A tyrosine on one of the helices of TusB, a sulfurtransferase complex subunit from Methylomonas, marks the site studied here. Aliphatic and acidic side chains surround it, and beyond them lie strands and polar loops. The binder is a nanobody of 126 residues.

Target sequence: MLHLLSQLPLQAEVFARMAPGDDIVLLDATVCGALRGHQDNRLLQQVMARACQVYAMRDMVEAYGLQAGRLLPGVEPIDYAGLVELTVKHPAIHSWC

Starting nanobody: QVQLVESGGGLVQAGDSLRLSCAASGRTEYIDISAWFRQAPGKEREFVAAIDGRRGKEYYADSVRGRFTISKDNAKNTVNLRMNSLKSEDTAIYYCAALMFSRTESGHIKHIELYWGQGTQVTVSS

Structure prediction before any mutation:
């Protein structure tokens, strides 16, 4: 499943519904949860340890000044081509607004 | 709400050029991203190219960069893929895809709708 996250703080209940092989996209201001040292890094690290991949929209990473050295290791910046590929990969998409 | 029809496929020789077209109908003004994918026999579907319909930014897979050009004609509601210097490994069914984003009042993406064409066969013989 593809999960779209748009709000901070990240909610443990939402992450508990994610399964191995799911992909997560941080949209808009949610990319700030992937700043190294942010309180929500714990949830992101836990979900990646369960074989999920976390992505952050590159335009938002750049807008918030979270260049690669400031992002939590394992979070991958993507552009719109990457978002297209994820929507093709997953038949089910859920937005956690 | 959106229908996509590919055309322009066929049998060509290595080194030839070919132009694919994707005609869109329905609520085409709401398409955010247009893309081409391909699937060779026994392989997974792979990304080829995409275009952001609003800003015109183009994206290419490494295997086609410099040989393929994606373009969009908003007046005609078509997305084109010009394929130059074709190779046997380009043989595949080519699919047009369109993504539409539904947004909340605050601008957050609420839902993504994905539409596919039926595909057009491209065969490159040596």
């Amino acid at each position: 499943m593809l999960h779209l996250l748009s709000q901070l703080p990240l909610q443990a209940e939402v992450f508990a519904r994610m399964a191995p092989g799911d992909d997560i996209v941080l949209l808009d201001a949610t990319v700030c949860g992937a700043l190294r040292g942010h309180q929500d890094n714990r949830l992101l690290q836990q979900v990646m340890a369960r074989a999920c991949q976390v992505y952050a929209m590159r335009d938002m990473v750049e807008a918030y000044g979270l260049q690669a050295g400031r992002l939590l290791p394992g979070v991958e910046p993507i552009d719109y081509a990457g978002l297209v590929e994820l929507t093709v990969k997953h038949p089910a998409i859920h937005s956690w607004c | 709400q959106v229908q996509l029809v590919e055309s322009g496929g066929g049998l060509v020789q290595a080194g030839d050029s070919l132009r694919l077209s994707c005609a869109a109908s329905g609520r085409t003004e709401y398409i955010d991203i247009s893309a081409w994918f391909r699937q060779a026999p026994g392989k997974e579907r792979e990304f080829v190219a995409a275009i952001d319909g609003r800003r015109g930014k183009e994206y290419y897979a490494d295997s086609v960069r410099g040989r393929f050009t994606i373009s969009k004609d908003n007046a005609k509601n078509t997305v084109n893929l010009r394929m130059n210097s074709l190779k046997s490994e380009d043989t595949a069914i080519y699919y047009c895809a369109a993504l539409m984003f539904s947004r909340t009042e605050s601008g957050h993406i609420k839902h993504i709708e994905l539409y596919w064409g039926q595909g057009t066969q491209v065969t490159v013989s040596s």

All structures and binding effects described here are inferred by computation, not observed. Numbering runs sequentially along each chain and follows no antibody scheme. Each mutant is made from, and compared with, the parent sequence, meaning the best design so far.

The first mutant combines Tyr59Leu, Leu99Val and His108Asn. In CDR2, Tyr59 rests on the target's Asp79 and Ala81. In CDR3, Leu99 meets the target's Val84, while His108 lies against its Ser6 and Asp28, hydrogen-bonding to the latter. Predicted affinity decreases sharply, and no reliable binding geometry emerges. Shrinking these side chains together may remove too much contact surface, though no one change can be blamed.

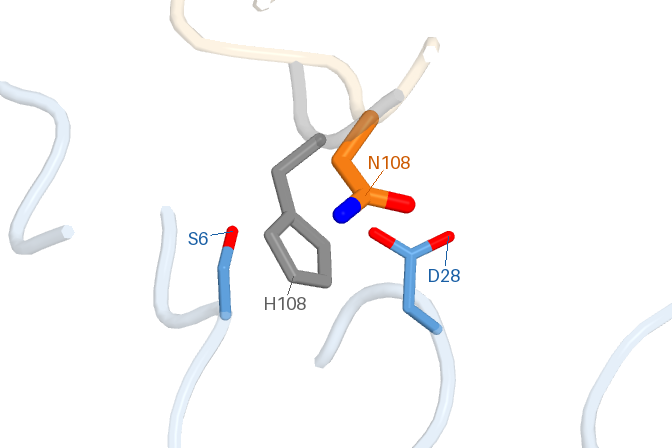
His108Asn laid onto the parent's pose near the target's Ser6 and Asp28, with the old side chain gray, the new one orange and target residues blue. In every panel, a dashed line is a polar contact in that particular model; the text goes by what most predictions agree on, which may be fewer bonds.

Phe101Glu replaces a CDR3 ring that lies against the target's Tyr80 and Leu83. The mutant is predicted to bind far worse, again without a trustworthy pose. A carboxylate is probably a poor substitute here, since it would have to shed water beside nonpolar neighbors.

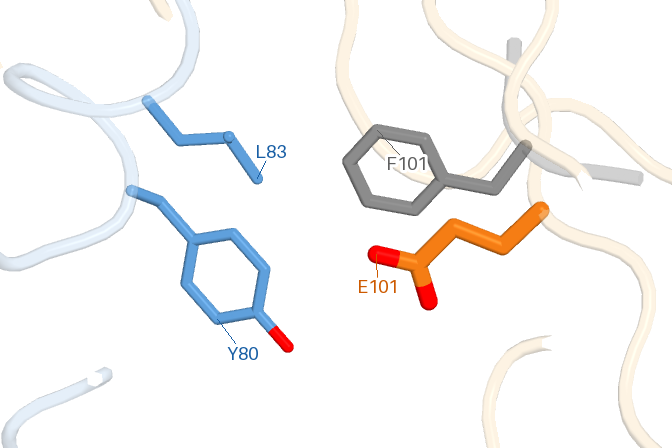
Phe101Glu with the target's Tyr80 and Leu83.

His108Lys, on its own, exchanges the imidazole touching the target's Ser6 and Asp28 for a flexible amine. The predicted effect is negative. Lysine keeps the Ser6 contact and hydrogen-bonds to the target's Gln7, but leaves Asp28. Despite the opposite charges, no salt bridge forms to compensate.

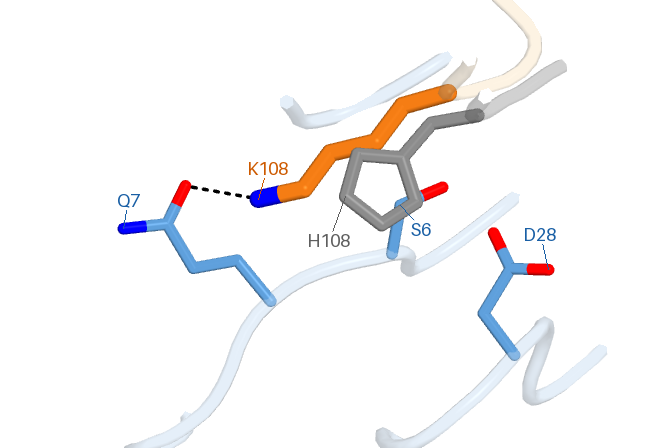
His108Lys with the target's Ser6, Gln7 and Asp28.

Next come Ile33Val, Lys110Ala and His111Gly. Ile33, in CDR1, contacts the target's Tyr80 and Val84; Lys110 grazes its Ser95 and Cys97; His111 has no lasting partner. The combination is computed to be favorable and becomes the parent sequence. Val33 keeps the isoleucine's contacts, Gly111 brushes the target's Leu4 and Ser95, and the backbone hydrogen bond to Ser95 passes from Ile109 to Ala110. His108 trades Ser6 and its Asp28 hydrogen bond for contact with Gln7, while Asp52 and Leu99 reach the target's Tyr80 and Leu83, respectively. Smaller residues may let CDR3 settle differently, but the contributions cannot be separated.

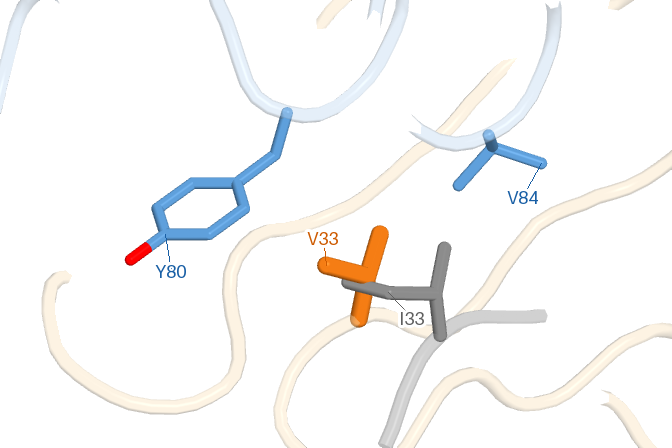
Ile33Val with the target's Tyr80 and Val84.

Asp52Arg, Glu58Thr and Ala110Val follow. Asp52, in CDR2, touches the target's Tyr80 and sits near the like charge of its Asp59. Glu58 makes no steady contact, and Ala110 bonds to the target's Ser95 through its backbone. Predicted affinity decreases. Arg52 forms a salt bridge with Asp59 and a hydrogen bond to Tyr80, and Val110 keeps the backbone bond. However, the binder's Val33, Phe37 and Tyr59 lose contact with Val84, Val88 and Ala81, respectively, which may outweigh the polar gains.

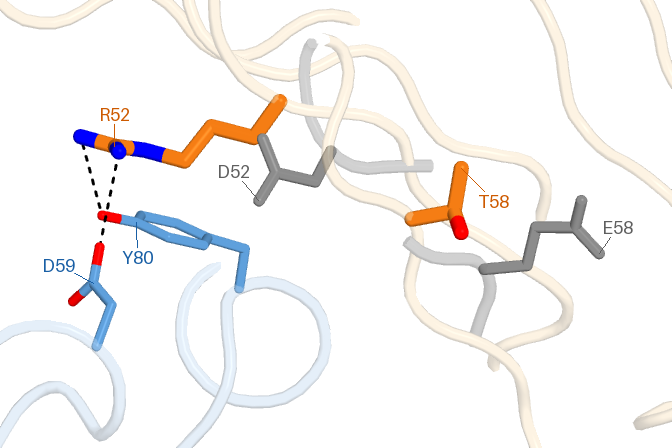
Asp52Arg and Glu58Thr with the target's Asp59 and Tyr80.

Gly107Asn adds a side chain where CDR3 only skims the target's Asp28. Predicted affinity is essentially unchanged, and the parent sequence stays. Asparagine is just as loosely engaged, suggesting a peripheral position.

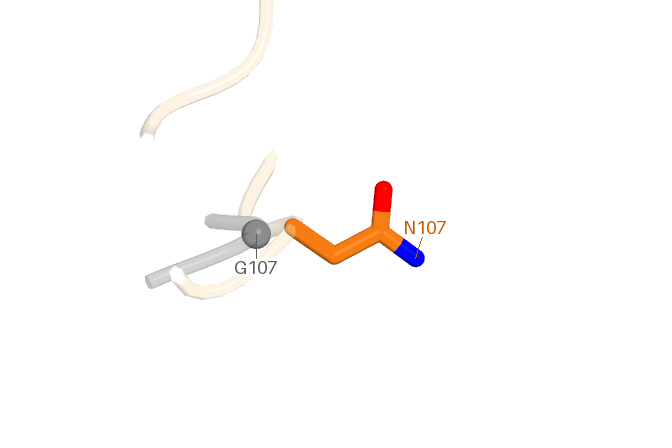
Gly107Asn, with no target residue close enough to be drawn.

Another mutant carries Asp52Asn, Ala110His and Gly111Glu. These alter the acid near the target's Asp59 and Tyr80, the alanine bonded to its Ser95, and the glycine brushing its Leu4 and Ser95. The set is computed to be unfavorable. Asn52 hydrogen-bonds to Tyr80 and the binder's Lys57 pairs with the target's Glu62, but His110 loses the backbone bond and Glu111 finds no partner. Val33, Phe37 and Phe47 also slip off the target's Val84, Val88 and Glu85. Again, new polar bonds seem not to repay lost packing.

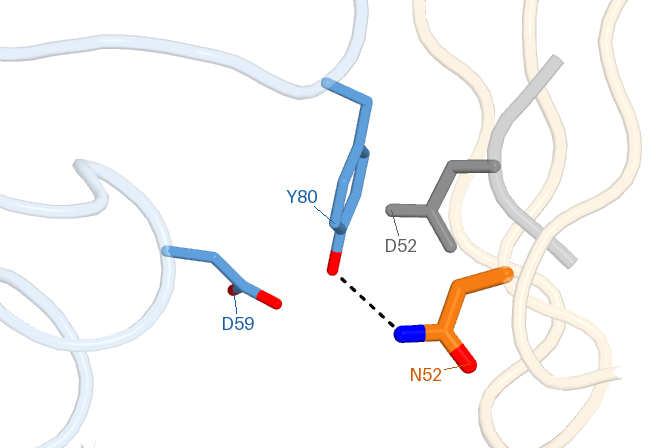
Asp52Asn with the target's Asp59 and Tyr80.

Asp52Glu lengthens that same acid, beside the target's Tyr80 and Asp59, by a methylene. Predicted affinity increases, and the change is kept. Glu52 still lies against Tyr80 but is no longer close to Asp59. The longer chain probably eases repulsion while preserving the surrounding packing, which the mutants containing arginine or asparagine here did not preserve.

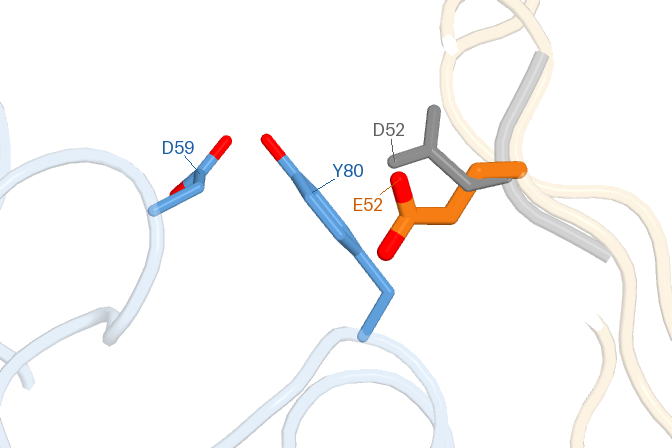
Asp52Glu with the target's Asp59 and Tyr80.

Ile109Trp enlarges a CDR3 residue that now nestles against the target's Leu27 and Asp28, with backbone hydrogen bonds to its Ser6 and Asp28. The predicted effect is strongly negative. Tryptophan keeps Leu27 and a hydrogen bond to Asp28 and reaches the target's Met60, but the Ser6 bond disappears, and the binder's Phe101 loses its contacts with Leu27 and Met60. The indole appears to crowd out its neighbor.

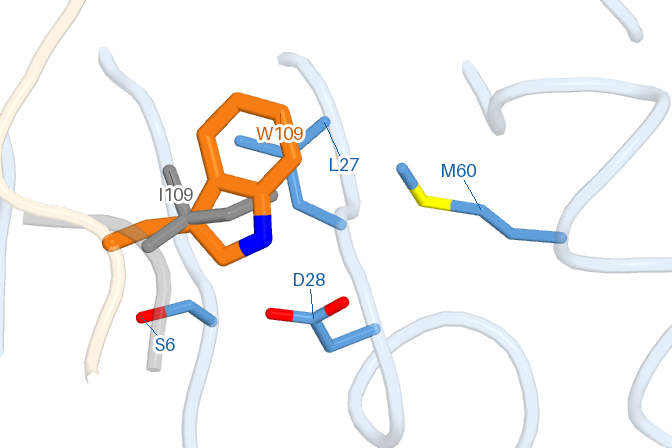
Ile109Trp with the target's Ser6, Leu27, Asp28 and Met60.

Asp32Val alters a CDR1 residue with no steady hold on the target. This mutant is predicted to bind better and becomes the parent sequence. Val32 joins the side chains around the target's Tyr80, plausibly because a small hydrocarbon can cover the ring more readily than a hydrated carboxylate can.

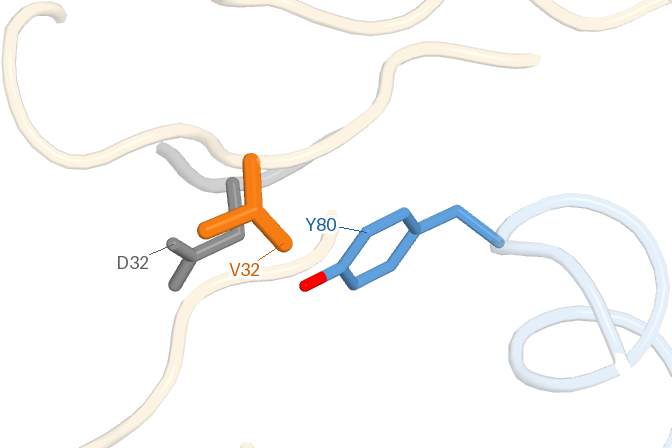
Asp32Val with the target's Tyr80.

Ala110Pro places a ring at the position whose backbone bonds to the target's Ser95. Predicted affinity falls steeply. The bond survives, and the binder's Phe101 loses the target's Leu27, which hardly explains so large an effect. Proline's restricted backbone may strain the loop.

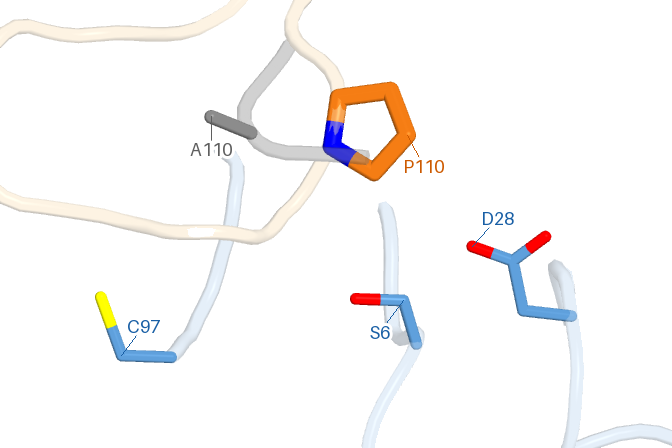
Ala110Pro with the target's Ser6, Asp28 and Cys97.

Tyr59Phe, Ile109Ala and Leu114Phe are made together. Tyr59 lies on the target's Asp79 and Ala81, Ile109 engages its Ser6, Leu27 and Asp28, and Leu114 lightly touches its Thr87 and Val88. The combination is computed to be highly unfavorable, with no dependable pose. Truncating Ile109 could leave a gap against Leu27, although the other changes may contribute.

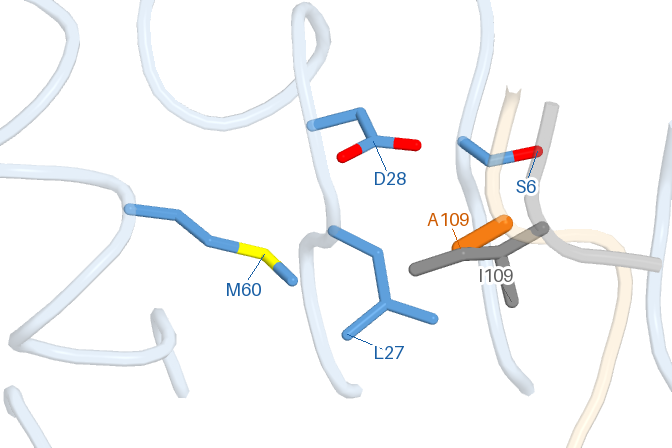
Ile109Ala with the target's Ser6, Leu27, Asp28 and Met60.

The next mutant has Lys57His, Tyr59Ala and Ile109Gln. Lys57 only grazes the target's Asp79, while Tyr59 and Ile109 hold the contacts just described. It is predicted to bind much worse. The nanobody shifts: His57 has no steady partner, Ala59 scarcely reaches Ala81, and Gln109 merely brushes the target's Ser6, Ser95 and Cys97. Phe101 also comes away from the target's Leu27, Met60 and Leu83. The nonpolar cluster of CDR3 seems to loosen, though no change is isolated.

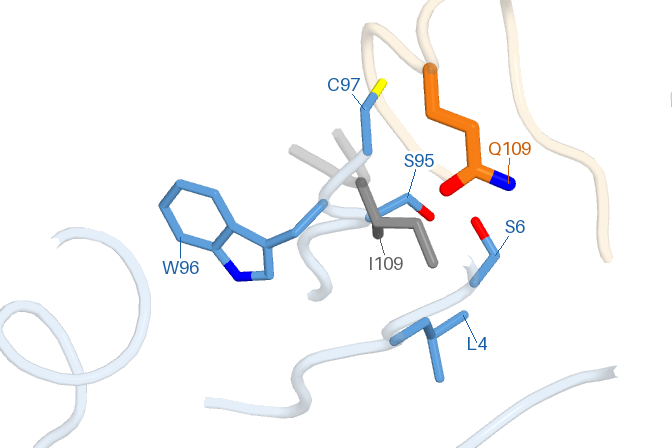
Ile109Gln, with the old binder laid onto the new pose, near the target's Leu4, Ser6, Ser95, Trp96 and Cys97.

Gly53Trp, Lys57Asn and His108Arg act on weakly engaged positions. Gly53 has no steady contact, Lys57 skims the target's Asp79, and His108 by now only brushes its Gln7 and Asp28. The predicted effect is positive, and all three are carried forward. Arg108 lies along the target's Ser6 and Gln7 and hydrogen-bonds to Gln7. Trp53 and Asn57 have no stable partners, and the binder's Ala50 and Phe101 lose the target's Ala81 and Leu27, respectively. Arginine offers the most visible explanation but is not tested alone, and lysine made a similar bond in an earlier parent without predicted benefit.

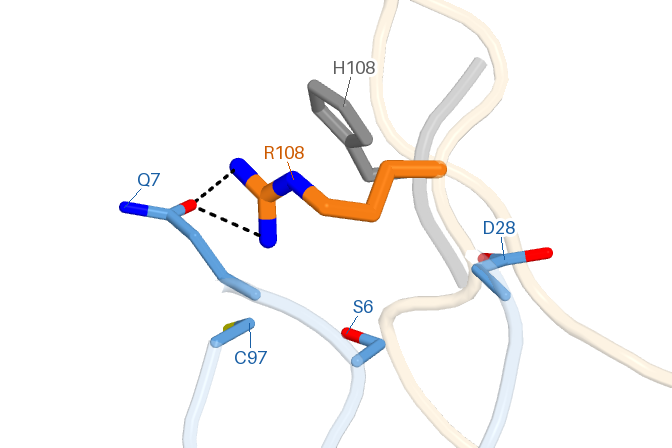
His108Arg with the target's Ser6, Gln7, Asp28 and Cys97.

Tyr59Pro removes the aromatic ring resting on the target's Asp79 and Ala81. The predicted effect is about neutral, so the parent sequence is retained. Proline keeps Ala81, and the binder's Ala50 regains it. Glu52 hydrogen-bonds to the backbone of the target's Tyr80 but approaches the like charge of Asp79, while Arg108 loses Ser6. Gains and losses apparently balance, so the tyrosine is unlikely to explain by itself the earlier decreases involving this position.

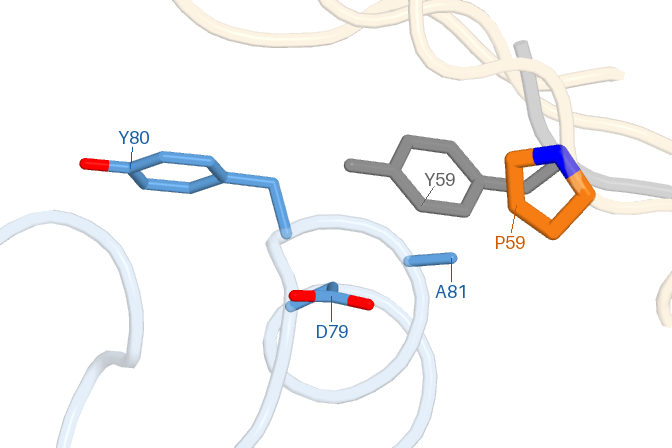
Tyr59Pro with the target's Asp79, Tyr80 and Ala81.

Ile109Asn substitutes an amide for the hydrocarbon lying against the target's Leu27, Asp28 and Met60. Predicted affinity decreases greatly. Asn109 barely reaches the target's Ser6 and Cys97, and the backbone bonds from positions 109 and 110 vanish. Phe101 loses Met60 and Arg108 loses Ser6, while Leu99 gains the target's Thr87. Isoleucine's size and nonpolar surface probably hold the loop where its backbone can bond.

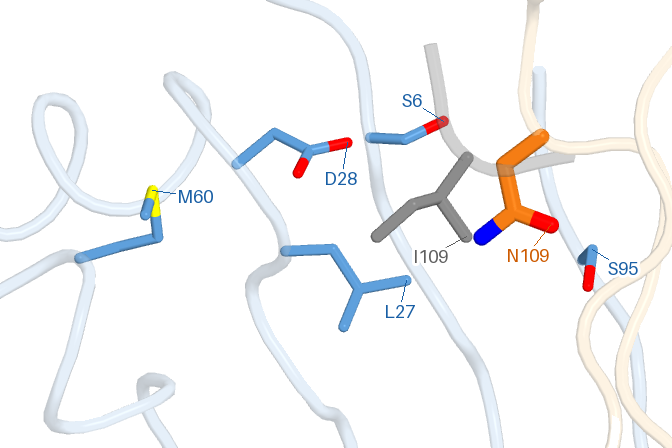
Ile109Asn with the target's Ser6, Leu27, Asp28, Met60 and Ser95.

The best design overall carries Asp32Val, Ile33Val, Asp52Glu, Gly53Trp, Lys57Asn, His108Arg, Lys110Ala and His111Gly. It is predicted to bind far better than the starting nanobody, with a confidently modelled interface.

Final sequence: QVQLVESGGGLVQAGDSLRLSCAASGRTEYIVVSAWFRQAPGKEREFVAAIEWRRGNEYYADSVRGRFTISKDNAKNTVNLRMNSLKSEDTAIYYCAALMFSRTESGRIAGIELYWGQGTQVTVSS

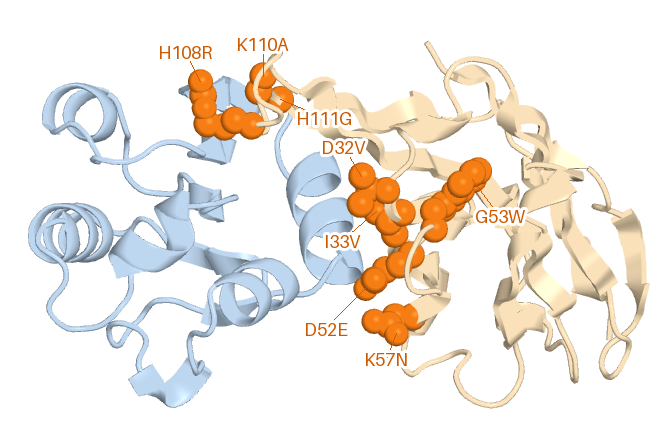
The whole final complex, with the target pale blue, the binder pale orange and side chains that differ from the start as orange spheres.

The predictions favor broad nonpolar coverage of the target's helical face. Its Tyr80 is enclosed by the binder's Val32, Val33, Glu52 and Phe101, with single changes supporting valine over aspartate at 32, glutamate over aspartate at 52 and phenylalanine over glutamate at 101. The binder's Phe37, Phe47, Leu99, Ile112, Leu114 and Trp116 extend this cover across the target's Ala81, Leu83, Val84, Glu85, Thr87 and Val88, although none is varied alone.

At the target's loops and strands, the predictions favor a medium-sized aliphatic residue, isoleucine, at binder position 109 against Leu27 and Met60, with backbone hydrogen bonds from 109 and 110 to Ser6, Asp28 and Ser95. Small residues at 110 and 111 and arginine at 108 belong to favorable combinations, while 59 and 107 show some tolerance. They disfavor charge at 101, a bulky or polar side chain at 109, proline at 110, and salt bridges gained at the expense of packing on the helix.